The target is the periplasmic divalent cation tolerance protein CutA from Granulibacter bethesdensis.

Target sequence: MTEEKPVVVYATCADEEEARRIGRALIEACLAACVNMRPHTAIYRWNGQIEEGAEFGLLIKTTASQQEAAMALIRQMHSYELPGILCLHVAGGDPAYLQWICDNAGGQR

Starting nanobody, numbered sequentially along the chain: QVQLQESGGGLVQAGGSLRLSCAASGSIISDLSPGWYRQAPGKQREFVAISVGGLLIYAGSVKGRFTISRDNAKNTVYLQMNSLEPEDTAVYYCNVNKDGKHYWGQGTQVTVSA

Predicted structure:
Amino acid sequence: MTEEKPVVVYATCADEEEARRIGRALIEACLAACVNMRPHTAIYRWNGQIEEGAEFGLLIKTTASQQEAAMALIRQMHSYELPGILCLHVAGGDPAYLQWICDNAGGQR
Amino acid sequence: QVQLQESGGGLVQAGGSLRLSCAASGSIISDLSPGWYRQAPGKQREFVAISVGGLLIYAGSVKGRFTISRDNAKNTVYLQMNSLEPEDTAVYYCNVNKDGKHYWGQGTQVTVSA
């Protein structure tokens, strides 16, 4: 087995258009094997009140070696001052799918 | 407020080269995350190259041909474009992101003839 490890980068976006722009850019830059887009409602506290807002989430299937560049691209393109960007470890998964992520999230190789 | 002014566009034959410049004012470029984007007629604006924290990231269609760089002393960002193809024809925009707010130049036209 290689030491290349799949990871998931999770990012929240203001809307579908932003999520699509960032997701496409990640694929075009070869920084992700796949990007899943999902609408969600965020619940948060603002000025002492609990508020809700619609957002879009990105689940970005990439590798440990590509995650820094992936998060940098997201940050440059993002409209939020403090975007929610997390890197999540993959504790395990289907071996063929994990290998597929590693094969398809290699930069320009 | 950050202001950006692009220059260096023009008409060039396929296989040629151009160097675009983006002069920034109102903030120090070293504190910002600059990028180049482009928009061809009838298409959406797409990223070309970005520089964030010392990382250089390119769209696959330009990697190996284009290079983003900066000169902090001149507060300027560059895009060196080599081996130009007709498909690179577009208006090129300089962009910086300062804390979620994006600033754009007015754009410079690059036209690549066959």
């Amino acid at each position: 087995m290689t030491e290349e490890k799949p990871v998931v980068v999770y990012a929240t976006c203001a809307d579908e258009e932003e999520a699509r722009r960032i997701g496409r850019a990640l694929i075009e830059a070869c920084l992700a094997a796949c990007v899943n887009m999902r609408p969600h409602t965020a619940i948060y506290r603002w000025n002492g009140q609990i508020e809700e807002g619609a957002e879009f989430g990105l689940l970005i299937k990439t590798t440990a070696s590509q995650q820094e560049a992936a998060m940098a691209l997201i940050r440059q393109m993002h409209s939020y001052e403090l975007p929610g960007i997390l890197c999540l470890h993959v504790a395990g998964g289907d071996p063929a799918y994990l290998q597929w992520i590693c094969d398809n999230a290699g930069g320009q190789r | 407020q950050v202001q950006l002014q692009e220059s260096g566009g023009g008409l060039v034959q396929a296989g040629g080269s151009l160097r675009l410049s983006c002069a920034a004012s109102g903030s120090i470029i070293s504190d910002l995350s600059p990028g180049w984007y482009r928009q061809a007629p009838g298409k959406q604006r797409e990223f070309v190259a970005i520089s964030v924290g010392g990382l250089l990231i390119y769209a696959g269609s330009v990697k190996g041909r284009f290079t983003i760089s900066r000169d902090n002393a001149k507060n300027t960002v560059y895009l060196q474009m080599n081996s130009l193809e007709p498909e690179d024809t577009a208006v090129y925009y300089c962009n910086v992101n300062k804390d979620g707010k994006h600033y754009w130049g007015q754009g410079t036209q690059v036209t690549v003839s066959a």

Every structure and effect described here is a computational prediction, and none has been confirmed by experiment.

What does S33→A/I57→F do to the nanobody, whose S33 makes a backbone hydrogen bond to target Q76 and whose I57 rests against target A69, A72 and L73? Predicted affinity decreases sharply, and no reliable binding pose emerges. Phenylalanine may be too bulky for this helix surface, though neither mutation is tested alone.

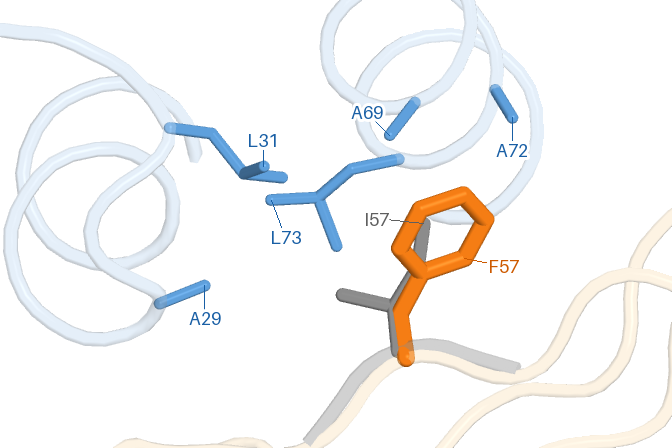
I57→F overlaid on the parent pose near target A69, A72 and L73, with the old side chain gray, the new one orange and target residues blue. The close-ups each come from a single predicted structure, whose polar contacts are dashed; a bond that most other predictions lack is treated as absent in the text.

How does P34→A/V52→S fare, given that P34 grazes target Q76 and V52 contacts target A72 and Q76? The variant is predicted to bind much worse and cannot be placed with confidence. Losing proline's rigidity, valine's packing or both could be responsible.

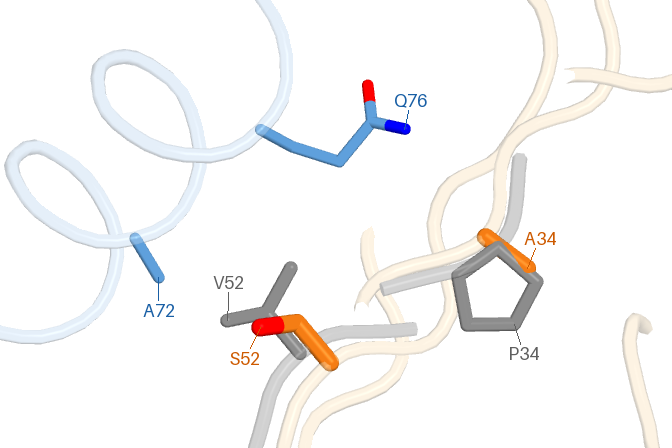
V52→S and P34→A overlaid on the parent pose, with target A72 and Q76.

What about G35→P/I50→M/I57→V, where G35 skims target Q76, I50 lies against target L73 and Q76, and I57 covers target A69, A72 and L73? The combination is computed to be strongly unfavorable, leaving the pose uncertain. Proline may distort the backbone, or replacing both isoleucines may spoil the hydrophobic fit.

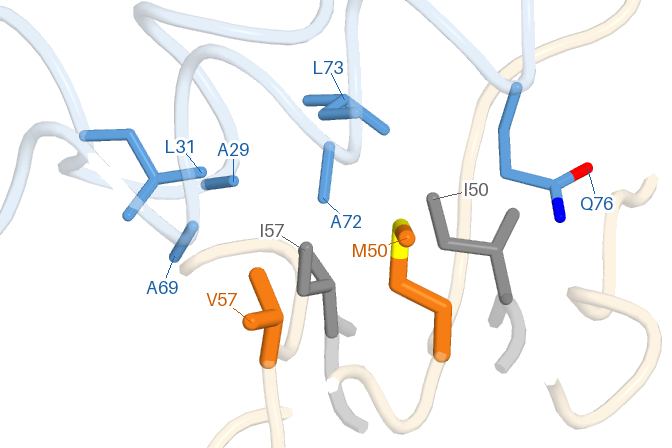
I57→V and I50→M with target A69, A72, L73 and Q76.

What happens with P34→V alone, at that marginal contact with target Q76? Predicted affinity decreases steeply, with no dependable pose. Since proline touches so little, it probably matters by shaping CDR1, which could also explain the earlier result with alanine.

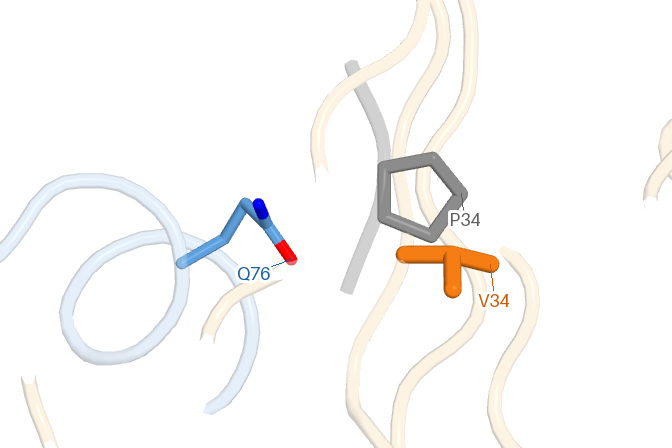
P34→V with target Q76.

Binder L55 contacts target E68, I57 sits on the same helix, and D99 lies against the like-charged target E81, so what follows from L55→Y/I57→M/D99→K? This variant is predicted to bind far worse, and its placement is unresolved. Lysine should complement glutamate, which casts suspicion on the two CDR2 mutations without proving them responsible.

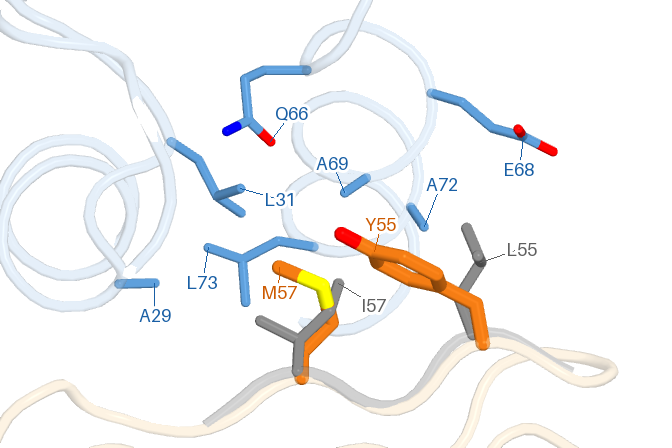
I57→M and L55→Y overlaid on the parent pose, with target E68, A69, A72 and L73.

What does V52→D do in place of the valine touching target A72 and Q76? Predicted affinity increases, and this variant becomes the parent sequence. D52 keeps the contact with target A72 and trades the one with Q76 for a salt bridge to target R75. That charge pairing is the likely source of the gain.

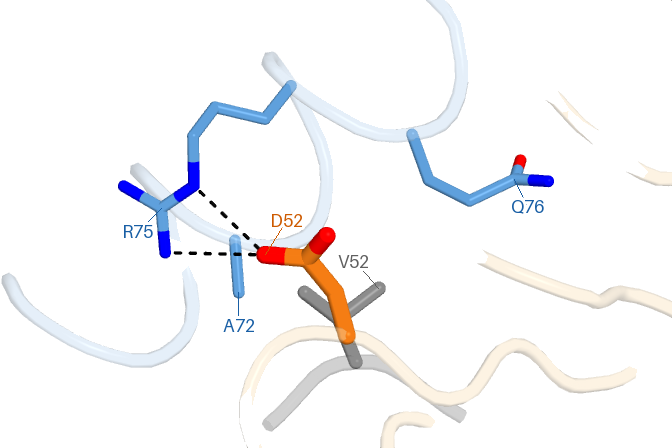
V52→D with target A72, R75 and Q76.

How does I57→L/N97→D/H102→Q compare, when I57 covers target A69, A72 and L73, N97 hydrogen-bonds to the target backbone at R75, Q76 and H78, and H102 meets target M77 and H78? It is computed to be highly unfavorable and yields no trustworthy pose. Aspartate lacks asparagine's hydrogen-bond donor, a plausible problem near backbone carbonyls, but the other mutations may contribute.

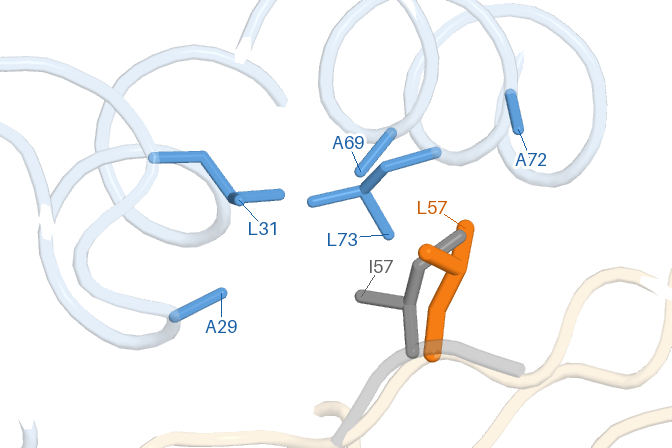
I57→L overlaid on the parent pose, with target A69, A72 and L73.

Does L55→N matter, with leucine now touching target E68 and A72? Predicted affinity is about the same, so the parent sequence keeps leucine. N55 touches only target A72, suggesting that the contact with target E68 contributes little.

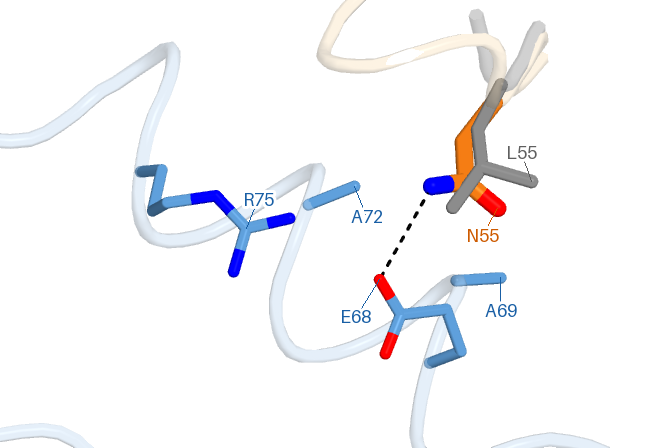
L55→N with target E68, A69, A72 and R75.

What comes of D52→E/D99→N/H102→Q, which alters the binder's salt bridge to target R75, its contact with target E81 and its hold on target M77 and H78? The set is computed to be roughly neutral and is not retained. E52 preserves the salt bridge, N99 touches target E81 without a like charge, and Q102 hydrogen-bonds to the target backbone from Q76 to H78. Binder N97 also gains packing against target Q76. The replacements seem to do similar jobs, although opposing effects could cancel.

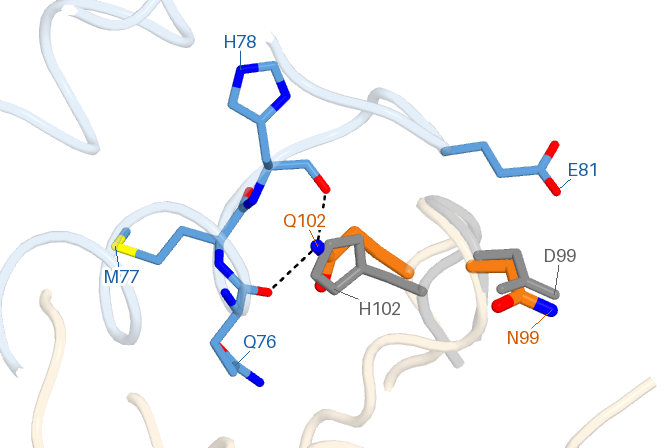
H102→Q and D99→N with target Q76, M77, H78 and E81.

What if D52→V/N97→L replaces both the partner of target R75 and the amide bonded to the target backbone? Predicted affinity decreases greatly, and no convincing complex forms. Valine at 52 supports a pose in the starting nanobody, so N97→L, whose side chain cannot hydrogen-bond, is the likelier cause of the lost pose.

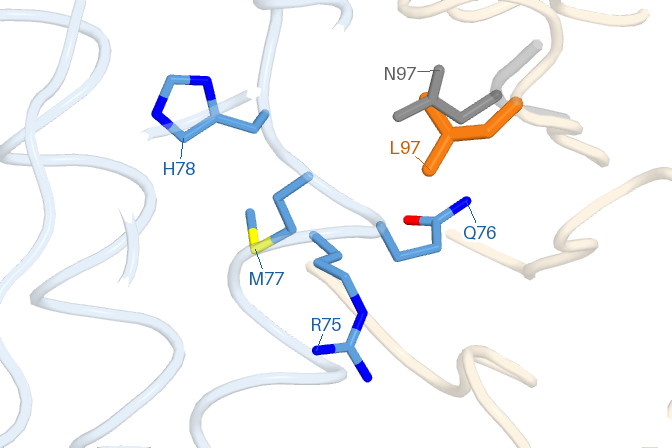
N97→L overlaid on the parent pose, with target R75, Q76, M77 and H78.

What is the effect of I28→S, at a CDR1 position with no consistent target contact? The variant is predicted to bind about as well, and the parent sequence stays. Serine makes no lasting contact either, which probably explains the indifference.

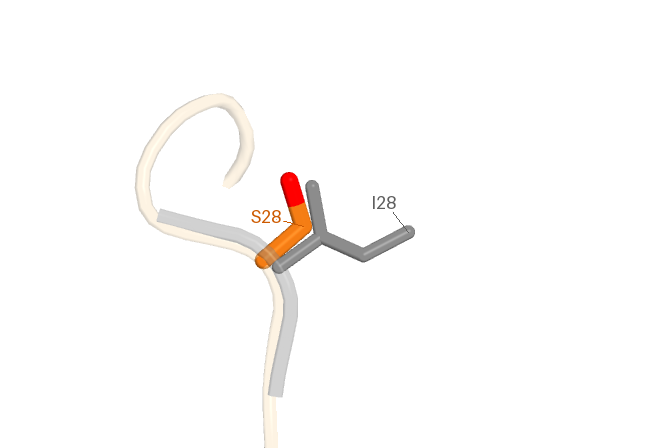
I28→S, with no target residue near enough to draw.

Where does L55→F/I57→A/N95→I lead, given that L55 and I57 together cover target E68, A69, A72 and L73, and N95 hydrogen-bonds to target Q76? It is computed to be very unfavorable, with no reliable pose. Isoleucine cannot supply that hydrogen bond, alanine offers less packing surface and phenylalanine adds bulk, so several causes are possible.

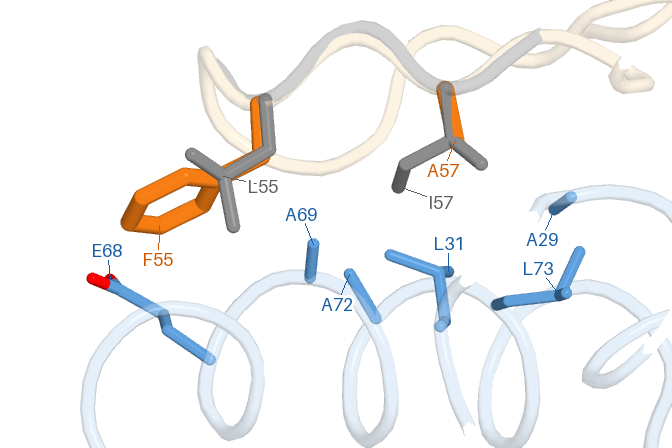
I57→A and L55→F overlaid on the parent pose, with target E68, A69, A72 and L73.

How about A59→I/D99→N, where A59 scarcely reaches target E28 and A29, and D99 sits against target E81? This variant is predicted to bind better and becomes the parent sequence. I59 now packs against target E28, while N99 keeps its contact with target E81. Added packing, relief of charge repulsion or both may account for the gain.

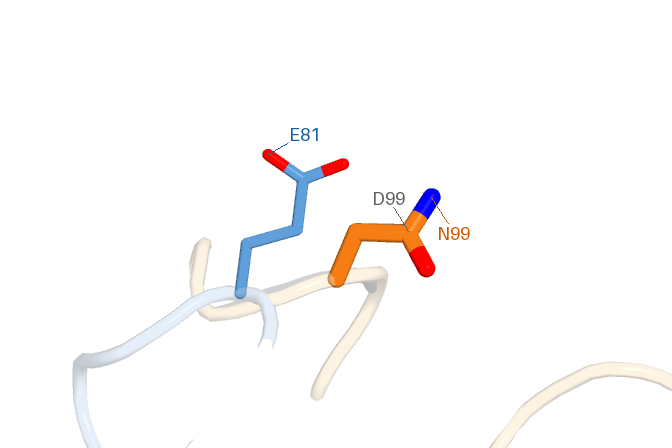
D99→N with target E81.

What results from I28→T/S33→R/L56→E, when only S33 steadily touches the target, through packing and a backbone hydrogen bond at target Q76? Predicted affinity increases, and all three mutations enter the parent sequence. R33 keeps those interactions and adds packing against target R75, despite their like charges, while binder I57 loses contact with target L73. These mixed changes do not clearly explain the gain, and no single mutation can be credited.

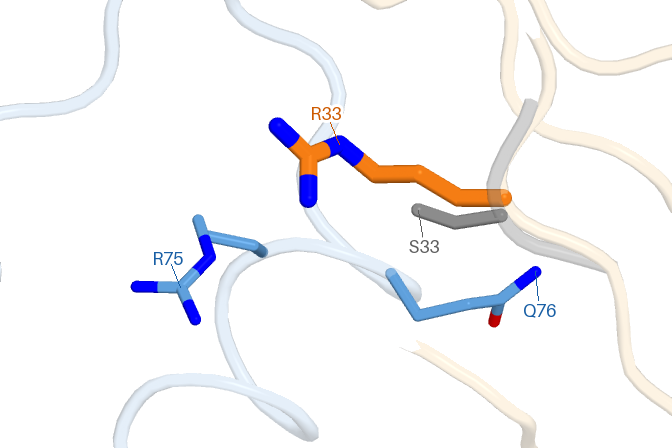
S33→R with target R75 and Q76.

Binder Y58 only brushes target A29, and V96 only brushes target Q76, so what does Y58→K/V96→Y do? The pair is computed to be strongly unfavorable. K58 remains marginal and Y96 has no steady contact, but binder F47 loses target A29 and binder N99 loses target E81. The mutations may therefore act indirectly, by shifting the residues that do make contact.

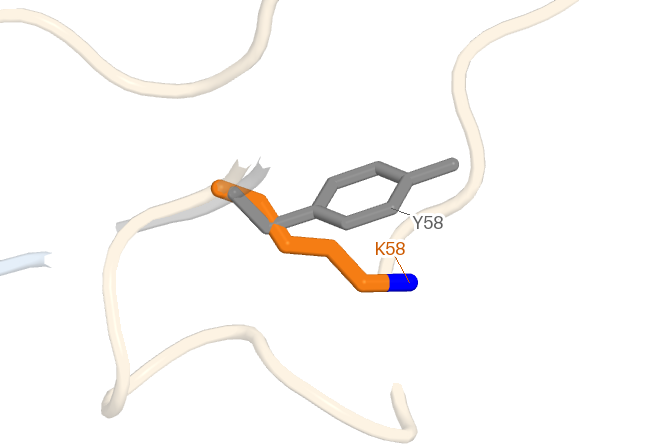
Y58→K, with no target residue near enough to draw.

How does G35→T/Y58→L/H102→L turn out, with G35 and Y58 lightly touching target Q76 and A29 respectively, and H102 hydrogen-bonding to the target backbone from Q76 to H78? It is predicted to bind much worse, without a credible pose. Leucine cannot make histidine's side-chain hydrogen bonds, though crowding at 35 or loss of the tyrosine could also matter.

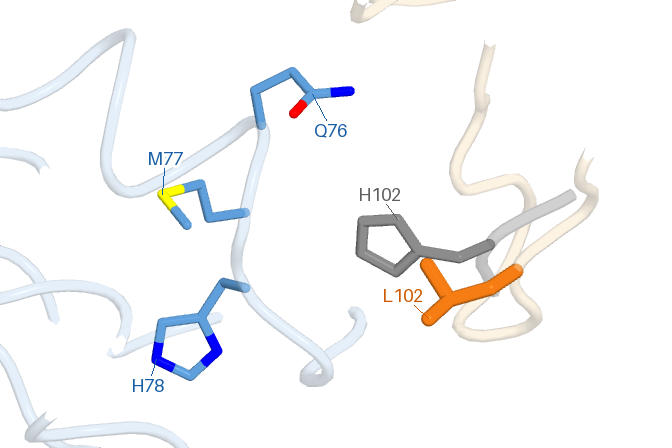
H102→L overlaid on the parent pose, with target Q76, M77 and H78.

What does G100→T change, where glycine just grazes the target loop from H78 to E81? Predicted affinity decreases sharply. T100 gains contacts with target Y80 and E81, but binder N99 loses its own with that glutamate. Glycine probably permits a CDR3 shape or close approach that a branched side chain disturbs.

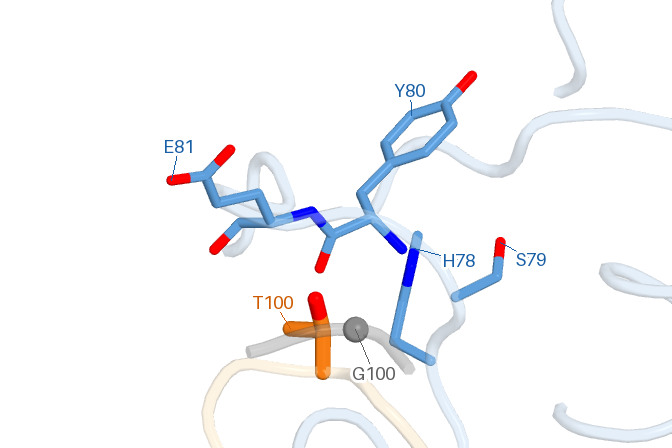
G100→T with target H78, S79, Y80 and E81.

The best design carries I28→T/S33→R/V52→D/L56→E/A59→I/D99→N and is predicted to bind far better than the start, with a confidently modelled interface.

Final sequence: QVQLQESGGGLVQAGGSLRLSCAASGSTISDLRPGWYRQAPGKQREFVAISDGGLEIYIGSVKGRFTISRDNAKNTVYLQMNSLEPEDTAVYYCNVNKNGKHYWGQGTQVTVSA

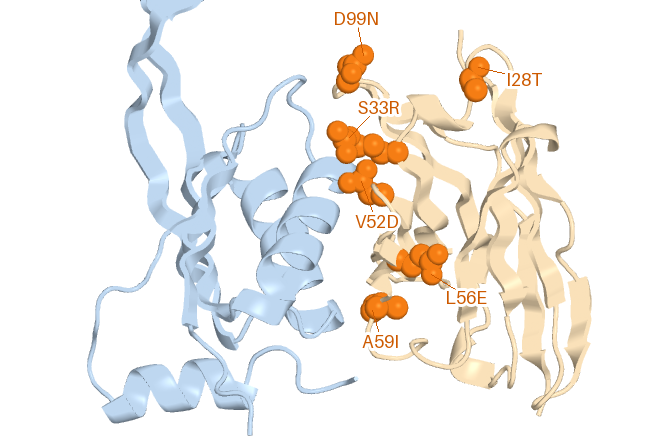
The final complex, with the target pale blue, the binder pale orange and side chains that differ from the start as orange spheres.

Against this target, the predictions favor a hydrophobic patch bordered by polar contacts. Binder F47, I50 and I57 cover the helical surface formed by target A25, A29, A69, A72 and L73. Binder I59 packs against target E28, which also makes a backbone hydrogen bond with binder G60. Target Q76 is the polar hub, bonded by binder Y37, N95 and position 33. Binder N97 and H102 engage the target backbone where the helix ends, so hydrogen-bonding side chains appear to suit both positions, with glutamine tolerated at 102 in one combination.

The predictions also favor an acidic residue at binder position 52 to pair with target R75, the only gain traced to a single mutation. A neutral amide at 99 beside target E81 and arginine at 33 belong to favorable combinations, while binder positions 28 and 55 accept small polar residues.

The changes to avoid most clearly are replacements of binder P34 and G100, which seem to shape their loops despite little contact. Every variant altering binder G35, I50, I57, Y58, N95, V96 or N97 is also predicted to bind far worse, although each carries other mutations that may share the blame.